# Reading a nanobody interface against a DUF4440 domain-containing protein, one variant at a time

The target is a DUF4440 domain-containing protein from *Acinetobacter*.

Target sequence: MNKELIEQFEQSRFQALLDQDYELFKHLCDPDLTYVHSSGKVDNLNQYFEKLQNNYYEYLKIDYKINKVQIFDELVLVYAHFNAELLIQKQPATLNNLILAVLKRNGDELKLLASQPTPIK

Starting nanobody, the first parent: QVQLVESGGGLVQPGGSLRLSCVASGFTLSFATMNWFRQAPGKEREFVAGVYWLDDYLYYADSVKGRFTVSRDDAKNTVYLQMNSLKPEDTGVYYCKRSDIKDFSSLWGQGTQVTVSS

The predicted pose of the binder on its target:
Amino acid sequence: MNKELIEQFEQSRFQALLDQDYELFKHLCDPDLTYVHSSGKVDNLNQYFEKLQNNYYEYLKIDYKINKVQIFDELVLVYAHFNAELLIQKQPATLNNLILAVLKRNGDELKLLASQPTPIK
Amino acid sequence: QVQLVESGGGLVQPGGSLRLSCVASGFTLSFATMNWFRQAPGKEREFVAGVYWLDDYLYYADSVKGRFTVSRDDAKNTVYLQMNSLKPEDTGVYYCKRSDIKDFSSLWGQGTQVTVSS
């Protein structure tokens, strides 16, 4: 496991959102996903996936800069700055967050297990 | 120097089949996420099918599941789209895209026309 694989995984999961490639996105998530939105709402994998498929969220542009990575035997912690332009229920919105992403590890295979944002004012 | 070239498009009757090829130059496909997109006249470009860079996981738009098959041949540095049971709704320009480029940039092919008509 190295930083380049982690970067390519994170790139892949966000590109799937941009391409509206939601079957791939679901494949890149752990079944026990906990996804916290900047509003404070919490989705599991099925809830977030259904929102994506129904165009509740439509991601238009993403900038993602990894600041720090911590690699353990079963987990990877990714600390990053996340900017996005998106539609929420067809209304334009922007996000500017610091994110902790927790990735579950099986060898070189990664799955998103948790995402926790902190909005930047 | 780095490019994708699609081929295999053409005119086919409803119910027919076509096989599209996408040949990569300047990089190795074996560790790249590759997608097929299509664009019908007057419509937005839409996702069709793809293959993930790590585990060769295959994924499809609902409209093509069971009819289309994506595959990768690493020895030929080529991605294929086998299209069976074609419908008029499948008409459009089909593009190959590399979707795992850093900073969310995209590498697109030039496209190949598929026309399904009686």

The structures and binding effects described here are plausible, but all are computed predictions, not measurements. Residues are numbered sequentially along each chain.

## 1. F31L + D100L + I101L

What happens when leucine replaces F31 in CDR1 and both D100 and I101 in CDR3?

Prediction: the modelled interface deteriorates, and the parent stays. In the parent, the backbones of F31 and I101 hydrogen-bond to target Q8 and Q11, and D100 also hydrogen-bonds to Q8. In the variant, L31 hardly meets Q8, L100 has no lasting contact, and L101 packs against Q8 instead. A likely factor is that leucine's side chain cannot replace the polar contact of D100.

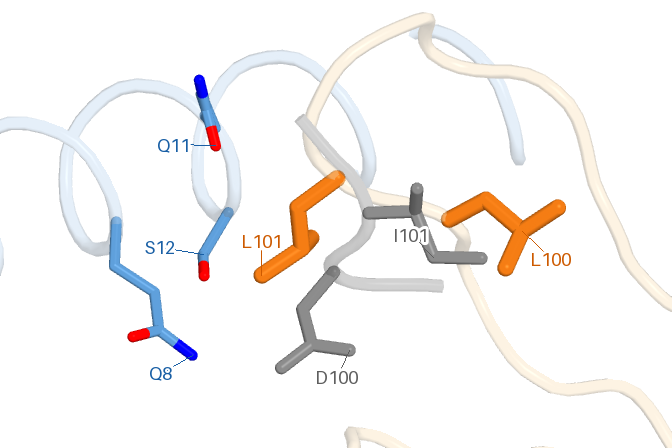
I101L and D100L near target Q8, Q11 and S12, with the old side chains in gray, the new ones in orange and the target's residues in blue. In every panel, a dashed line is a polar contact in that particular model; only those that persist from model to model count as bonds in the text.

## 2. S99G + D100P + K102H

How does CDR3 respond to three neighboring replacements, S99G, D100P and K102H?

Prediction: the modelled interface deteriorates sharply, so the parent is kept. Before the change, S99 hydrogen-bonds to target D19, D100 hydrogen-bonds to Q8, and K102 only grazes Q11. The variant has no reliably modelled pose, so its new contacts can't be read. Glycine and proline side chains cannot form hydrogen bonds, which may contribute, but the three effects are not separated.

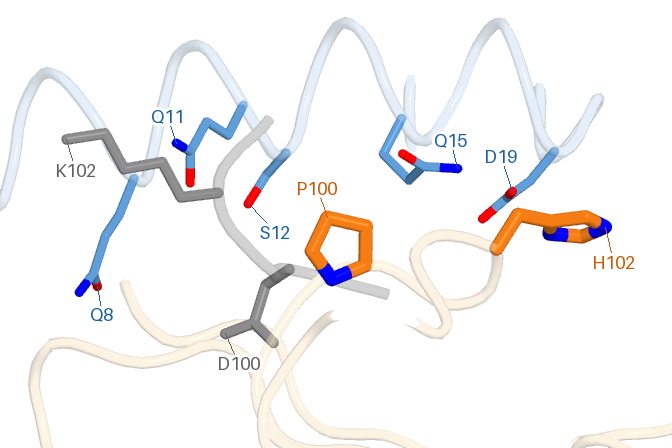
D100P and K102H near target Q8, Q11, S12, Q15 and D19.

## 3. W53F

What if W53, in CDR2, becomes the smaller aromatic phenylalanine?

Prediction: the modelled interface improves, and W53F is carried forward in a new parent. W53 packs against target L5 and Q8 and hydrogen-bonds to S12. F53 keeps the packing but loses the hydrogen bond, while the binder's D100 gains packing on Q8. Phenylalanine preserves the aromatic, nonpolar character that suits L5, though the contacts alone don't fully explain the gain.

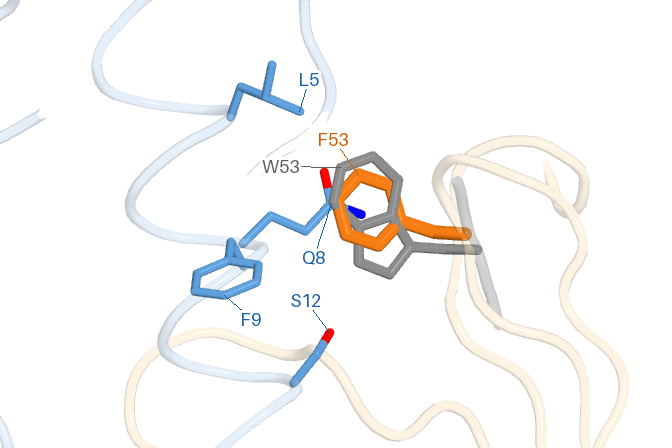
W53F beside target L5, Q8, F9 and S12.

## 4. F31S + L54M + Y59K

Can CDR1 and CDR2 take F31S, L54M and Y59K together?

Prediction: the modelled interface deteriorates severely, and the parent remains. There, F31 makes its backbone hydrogen bond to target Q8, L54 packs on E109, and Y59 packs on D21 and L24. No dependable pose emerges for the variant, leaving the fate of these contacts unknown. Two aromatic rings are lost at once, a plausible cost, but no single replacement can be blamed.

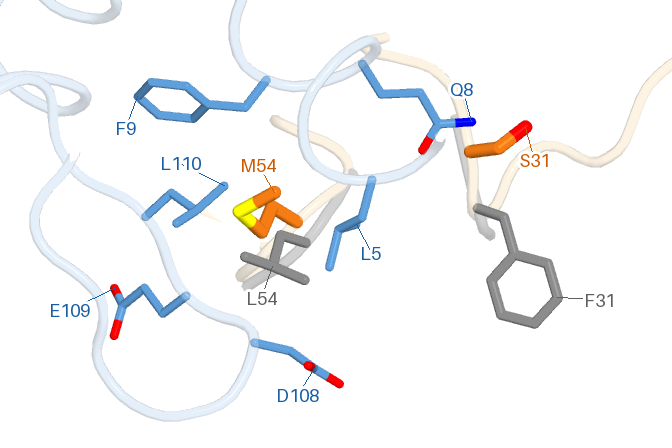
L54M and F31S near target L5, Q8, F9, D108, E109 and L110.

## 5. D55Q

What does removing the negative charge at D55, in CDR2, do on its own?

Prediction: the modelled interface deteriorates, and the parent is retained. D55 hydrogen-bonds to target H27 but sits near the like-charged E109. Q55 keeps the hydrogen bond without the negative charge. The pose shifts, however: Y52 gains a hydrogen bond to S12, Y59 gains one to D21, and S99 packs on Q15, while F31 loses its backbone hydrogen bond to Q8 and framework residues F37 and F47 lose their packing on D19 and D21. Those losses may outweigh the easing of charge.

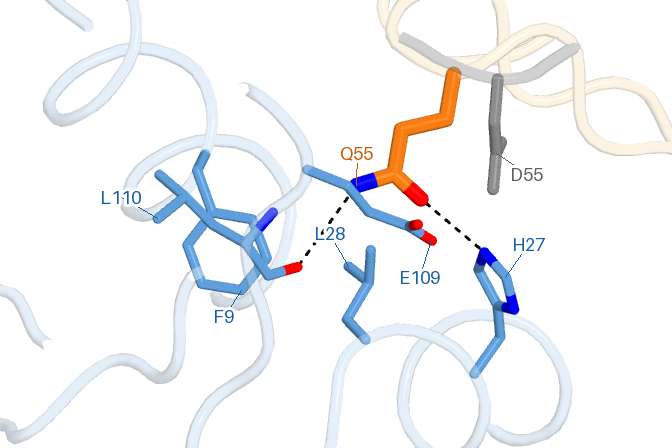
D55Q near target F9, H27, L28, E109 and L110.

## 6. T33I + D55Q + I101P

And if the same D55Q arrives with T33I in CDR1 and I101P in CDR3?

Prediction: the modelled interface improves, and all three replacements join the new parent. T33's hydrogen bond to target S12 gives way to I33 packing on Q15 and L24. Q55 again keeps the hydrogen bond to H27. I101 barely met Q11, whereas P101 makes a backbone hydrogen bond to it and packs on Q11, S12 and Q15.

The pose shifts here too. F31 trades its backbone hydrogen bond for packing on Q8, Y52 hydrogen-bonds to S12, and L54 packs on L5, while F37 and F47 again let go of D19 and D21. Since D55Q alone did not help, the gain seems to depend on its partners, but their shares are unresolved.

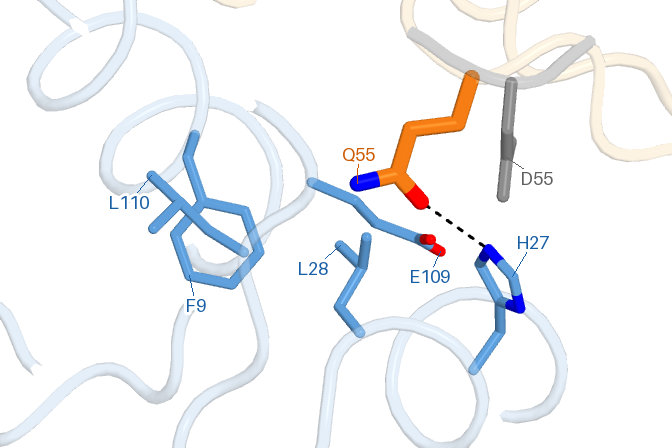
D55Q, as part of the triple variant, near target F9, H27, L28, E109 and L110.

## 7. Y52K + Y59F + F104W

How do Y52K and Y59F in CDR2 combine with F104W in CDR3?

Prediction: the modelled interface deteriorates greatly, leaving the parent in place. Y52 loses its hydrogen bond to target S12 and its packing on S12, L24 and L28; K52 instead forms a salt bridge with E23. F59 still packs on E23 but no longer hydrogen-bonds to D21, as expected without tyrosine's hydroxyl. F104 had packed among Q11, F14, Q15, L18 and I62; W104 lies against L5, Q8, F9, L28 and L110 in a different pose. The new salt bridge evidently doesn't compensate.

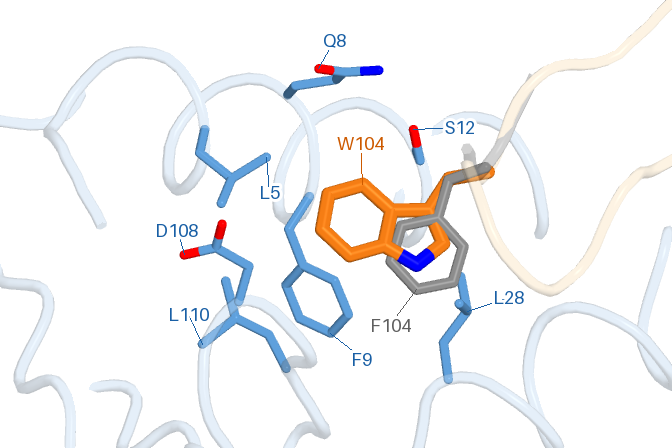
F104W near target L5, Q8, F9, S12, L28, D108 and L110, with the old binder laid onto the new pose.

## 8. Y59V

What remains at CDR2 position 59 if tyrosine becomes valine?

Prediction: the modelled interface deteriorates sharply from this one replacement, and the parent stands. Y59 hydrogen-bonds to target D21 and packs on D21, E23 and L24. V59 still packs on E23 and L24, but its contact with D21 is gone, and P101 elsewhere loses its backbone hydrogen bond to Q11. Valine is smaller and has no hydroxyl, which probably explains the lost link to D21.

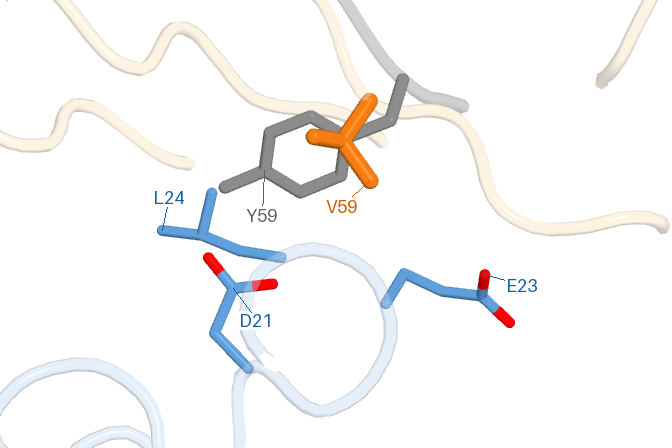
Y59V beside target D21, E23 and L24.

## 9. F31W + Y52T + S99T

What if each CDR takes one replacement: F31W, Y52T and S99T?

Prediction: the modelled interface deteriorates markedly, and the parent is unchanged. It has F31 packed on target Q8, Y52 both hydrogen-bonded to S12 and packed on S12, L24 and L28, and S99 hydrogen-bonded to D19 while packing on Q15. The variant's pose is too uncertain to show what replaces them. Threonine lacks the aromatic ring that tyrosine offers L24 and L28, a possible cause among three.

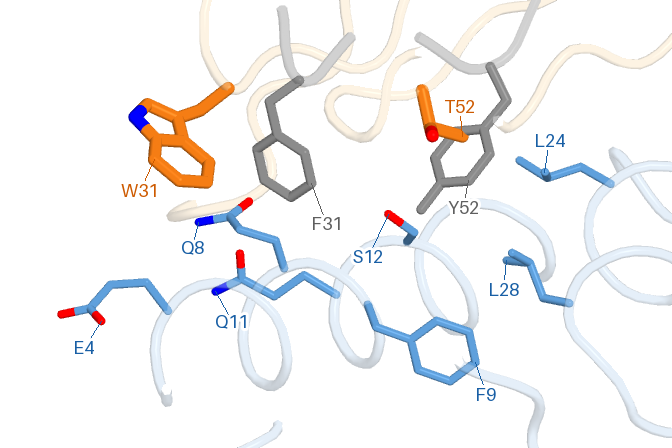
Y52T and F31W near target E4, Q8, F9, Q11, S12, L24 and L28.

## 10. A32S + M34V + D56N

Do A32S and M34V in CDR1 and D56N in CDR2 matter, given that they sit away from the target?

Prediction: the modelled interface improves, and all three replacements enter the new parent. None of these positions has a steady target contact before or after the change. The contacts therefore don't explain the gain, and nothing shows which replacement matters.

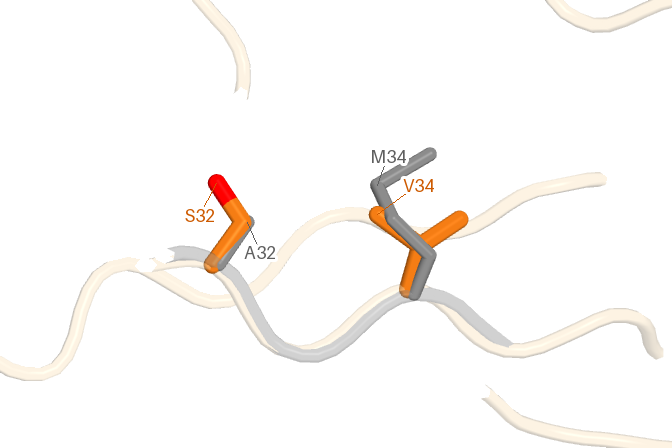
A32S and M34V, with no target residue close enough to be drawn.

## 11. I33L + Q55Y + P101K

How do I33L, Q55Y and P101K fare together, one in each CDR?

Prediction: the modelled interface deteriorates heavily, so the parent holds. I33 packs on target Q15 and L24. Q55 hydrogen-bonds to H27 and, through its side chain, to the backbone of L110. P101 makes its backbone hydrogen bond to Q11 and packs on Q11, S12 and Q15. The variant lacks a trustworthy pose, so the contacts can't assign a cause.

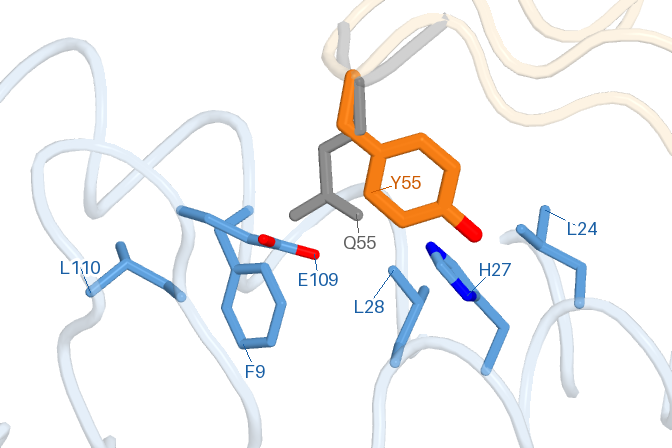
Q55Y near target F9, L24, H27, L28, E109 and L110, with the variant laid onto the earlier design's pose.

## 12. N35Q + L54K + Y57F

What follows from N35Q in CDR1 with L54K and Y57F in CDR2?

Prediction: the modelled interface deteriorates, and the parent persists. Q35 keeps N35's hydrogen bond to target D21, and F57 keeps Y57's packing on L24 and H27. L54, however, packs on L5 and Q8, while K54 only hydrogen-bonds to Q8. P101 and K102 also lose their backbone hydrogen bonds to Q11. Putting a charged side chain beside nonpolar L5 is a plausible cost, though not an isolated one.

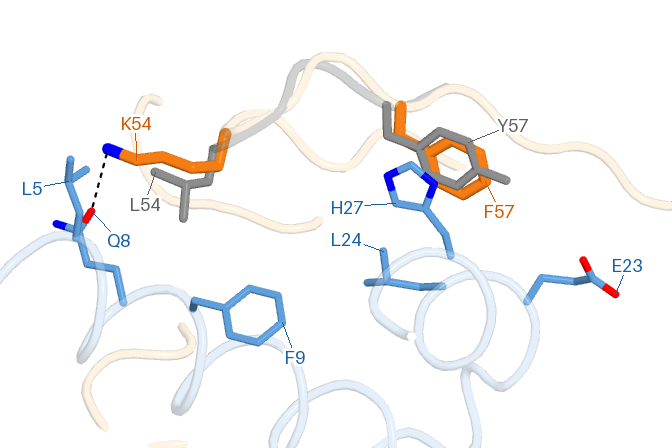
Y57F and L54K near target L5, Q8, F9, E23, L24 and H27.

## 13. F31L

Does CDR1 position 31 need an aromatic ring, or will leucine do?

Prediction: the modelled interface is essentially unchanged, and the parent keeps F31. Both F31 and L31 pack on target Q8. Either nonpolar side chain appears adequate in this setting.

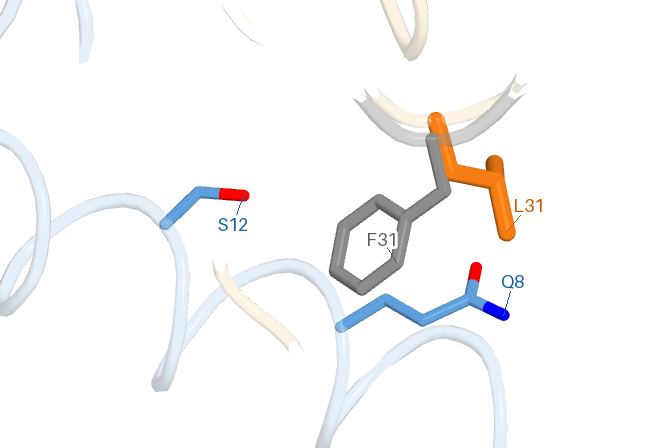
F31L beside target Q8 and S12.

## 14. Y52R + D100G + P101L

What if Y52R in CDR2 is paired with D100G and P101L in CDR3?

Prediction: the modelled interface deteriorates dramatically, and the parent survives. Y52's hydrogen bond to target S12 and its packing on S12 and L24 vanish; R52 packs only on L28. D100 had merely brushed Q15, and G100 has no steady contact. L101 packs on Q8, without P101's contacts to Q11, S12 and Q15. As the pose shifts, I33 loses Q15, Q55 loses H27, and Y57 loses L24. Arginine's charge may suit the L24 and L28 surroundings poorly, but the effects are combined.

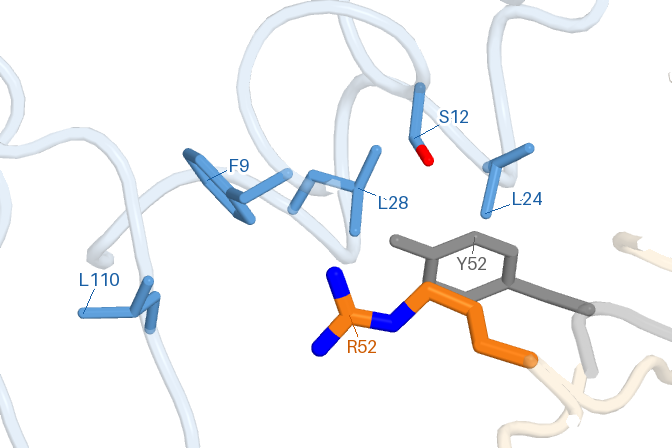
Y52R near target F9, S12, L24, L28 and L110.

## 15. Y52R + Y57H + F104Y

How does Y52R behave alongside Y57H in CDR2 and F104Y in CDR3?

Prediction: the modelled interface deteriorates profoundly, and the parent is not replaced. In it, Y52 contacts target S12, L24 and L28, Y57 packs on L24 and H27, and F104 packs among Q11, F14, Q15, L18 and I62. No pose is predicted firmly enough to reveal the new contacts. F104Y adds a polar hydroxyl in a largely nonpolar pocket, one possible factor.

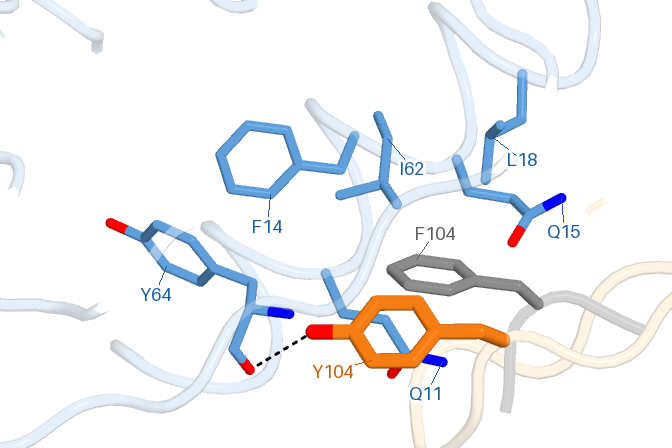
F104Y near target Q11, F14, Q15, L18, I62 and Y64.

## 16. I33T

With the other changes in place, what does returning CDR1 position 33 to threonine do?

Prediction: the modelled interface deteriorates, and I33 stays in the parent. I33 packs on target Q15 and L24; T33 reaches only L24. Y57 also loses packing on L24, P101 loses packing on Q15, and K102 loses its backbone hydrogen bond to Q11. Threonine's smaller, more polar side chain probably fills this site less well.

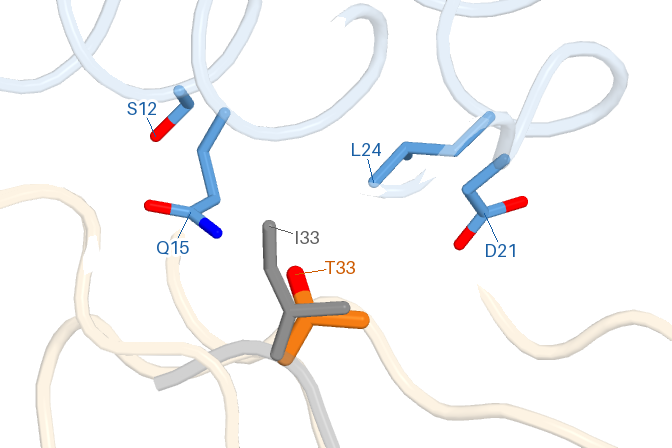
I33T near target S12, Q15, D21 and L24.

## 17. K97H + S99Y + F104S

What happens when CDR3 takes K97H, S99Y and F104S at once?

Prediction: the modelled interface deteriorates drastically, and the parent is kept. K97's salt bridge with target D19 fades to a glancing contact from H97. Y99 still packs on Q15 but loses S99's hydrogen bond to D19. F104's broad packing shrinks to a faint touch on Q11 by S104. I33 and P101 gain packing on S12 and Q8, but F31 loses Q8, I33 loses Q15, Y52 loses its hydrogen bond to S12, and the binder's D62 comes near like-charged E23. Serine is too small and polar to replace phenylalanine's packing, a likely contributor.

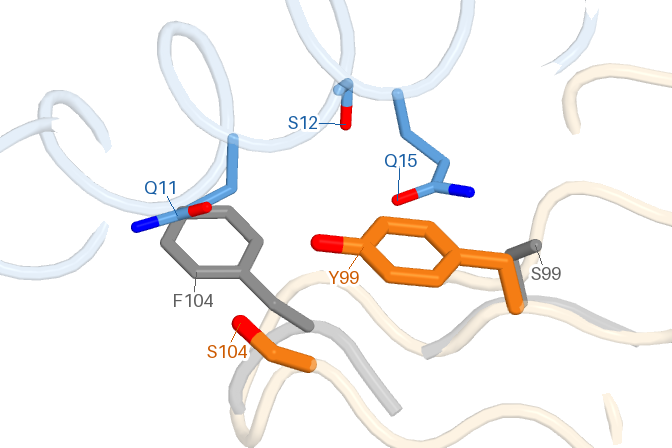
F104S and S99Y near target Q11, S12 and Q15, with the old binder laid onto the new pose.

## The final design

The overall best is the parent established in trial 10, carrying W53F + T33I + D55Q + I101P + A32S + M34V + D56N. Its modelled interface is far better than that of the starting nanobody, and its pose is predicted with confidence.

Final sequence: QVQLVESGGGLVQPGGSLRLSCVASGFTLSFSIVNWFRQAPGKEREFVAGVYFLQNYLYYADSVKGRFTVSRDDAKNTVYLQMNSLKPEDTGVYYCKRSDPKDFSSLWGQGTQVTVSS

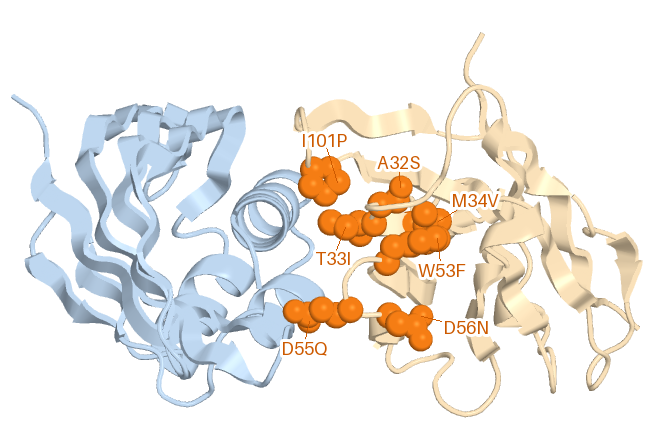
The whole final complex, with the target in pale blue, the binder in pale orange and the side chains that differ from the start as orange spheres.

## What this target wants from a binder

The predictions favor a nonpolar core bordered by specific polar contacts. The clearest evidence comes from single replacements. Tyrosine is strongly preferred over valine at 59, where it packs on target L24 and reaches D21. Isoleucine beats threonine at 33, beside Q15 and L24. Phenylalanine beats tryptophan at 53, against L5 and Q8. At 31, phenylalanine and leucine perform alike.

Other preferences are more tentative because the edits came together. Keep F104 in its pocket around F14, L18 and I62; tryptophan, tyrosine and serine all appear in much worse variants. Keep Y52 near S12, L24 and L28, since lysine, threonine and arginine fare no better in combination. L54 suits L5, and Y57 suits L24 and H27. P101 offers both packing and a backbone hydrogen bond to Q11.

At the acidic edge, K97 and S99 both engage D19, and N35 reaches D21. Q55 serves H27 and the backbone of L110, but D55Q helped only in company.

Avoid trading the nonpolar contacts for charge, even when a new salt bridge beckons, and avoid shrinking the large side chains at 59 and 104. Finally, leave room for surprises: positions 32, 34 and 56 touch nothing on the target, yet changing them together improved the prediction.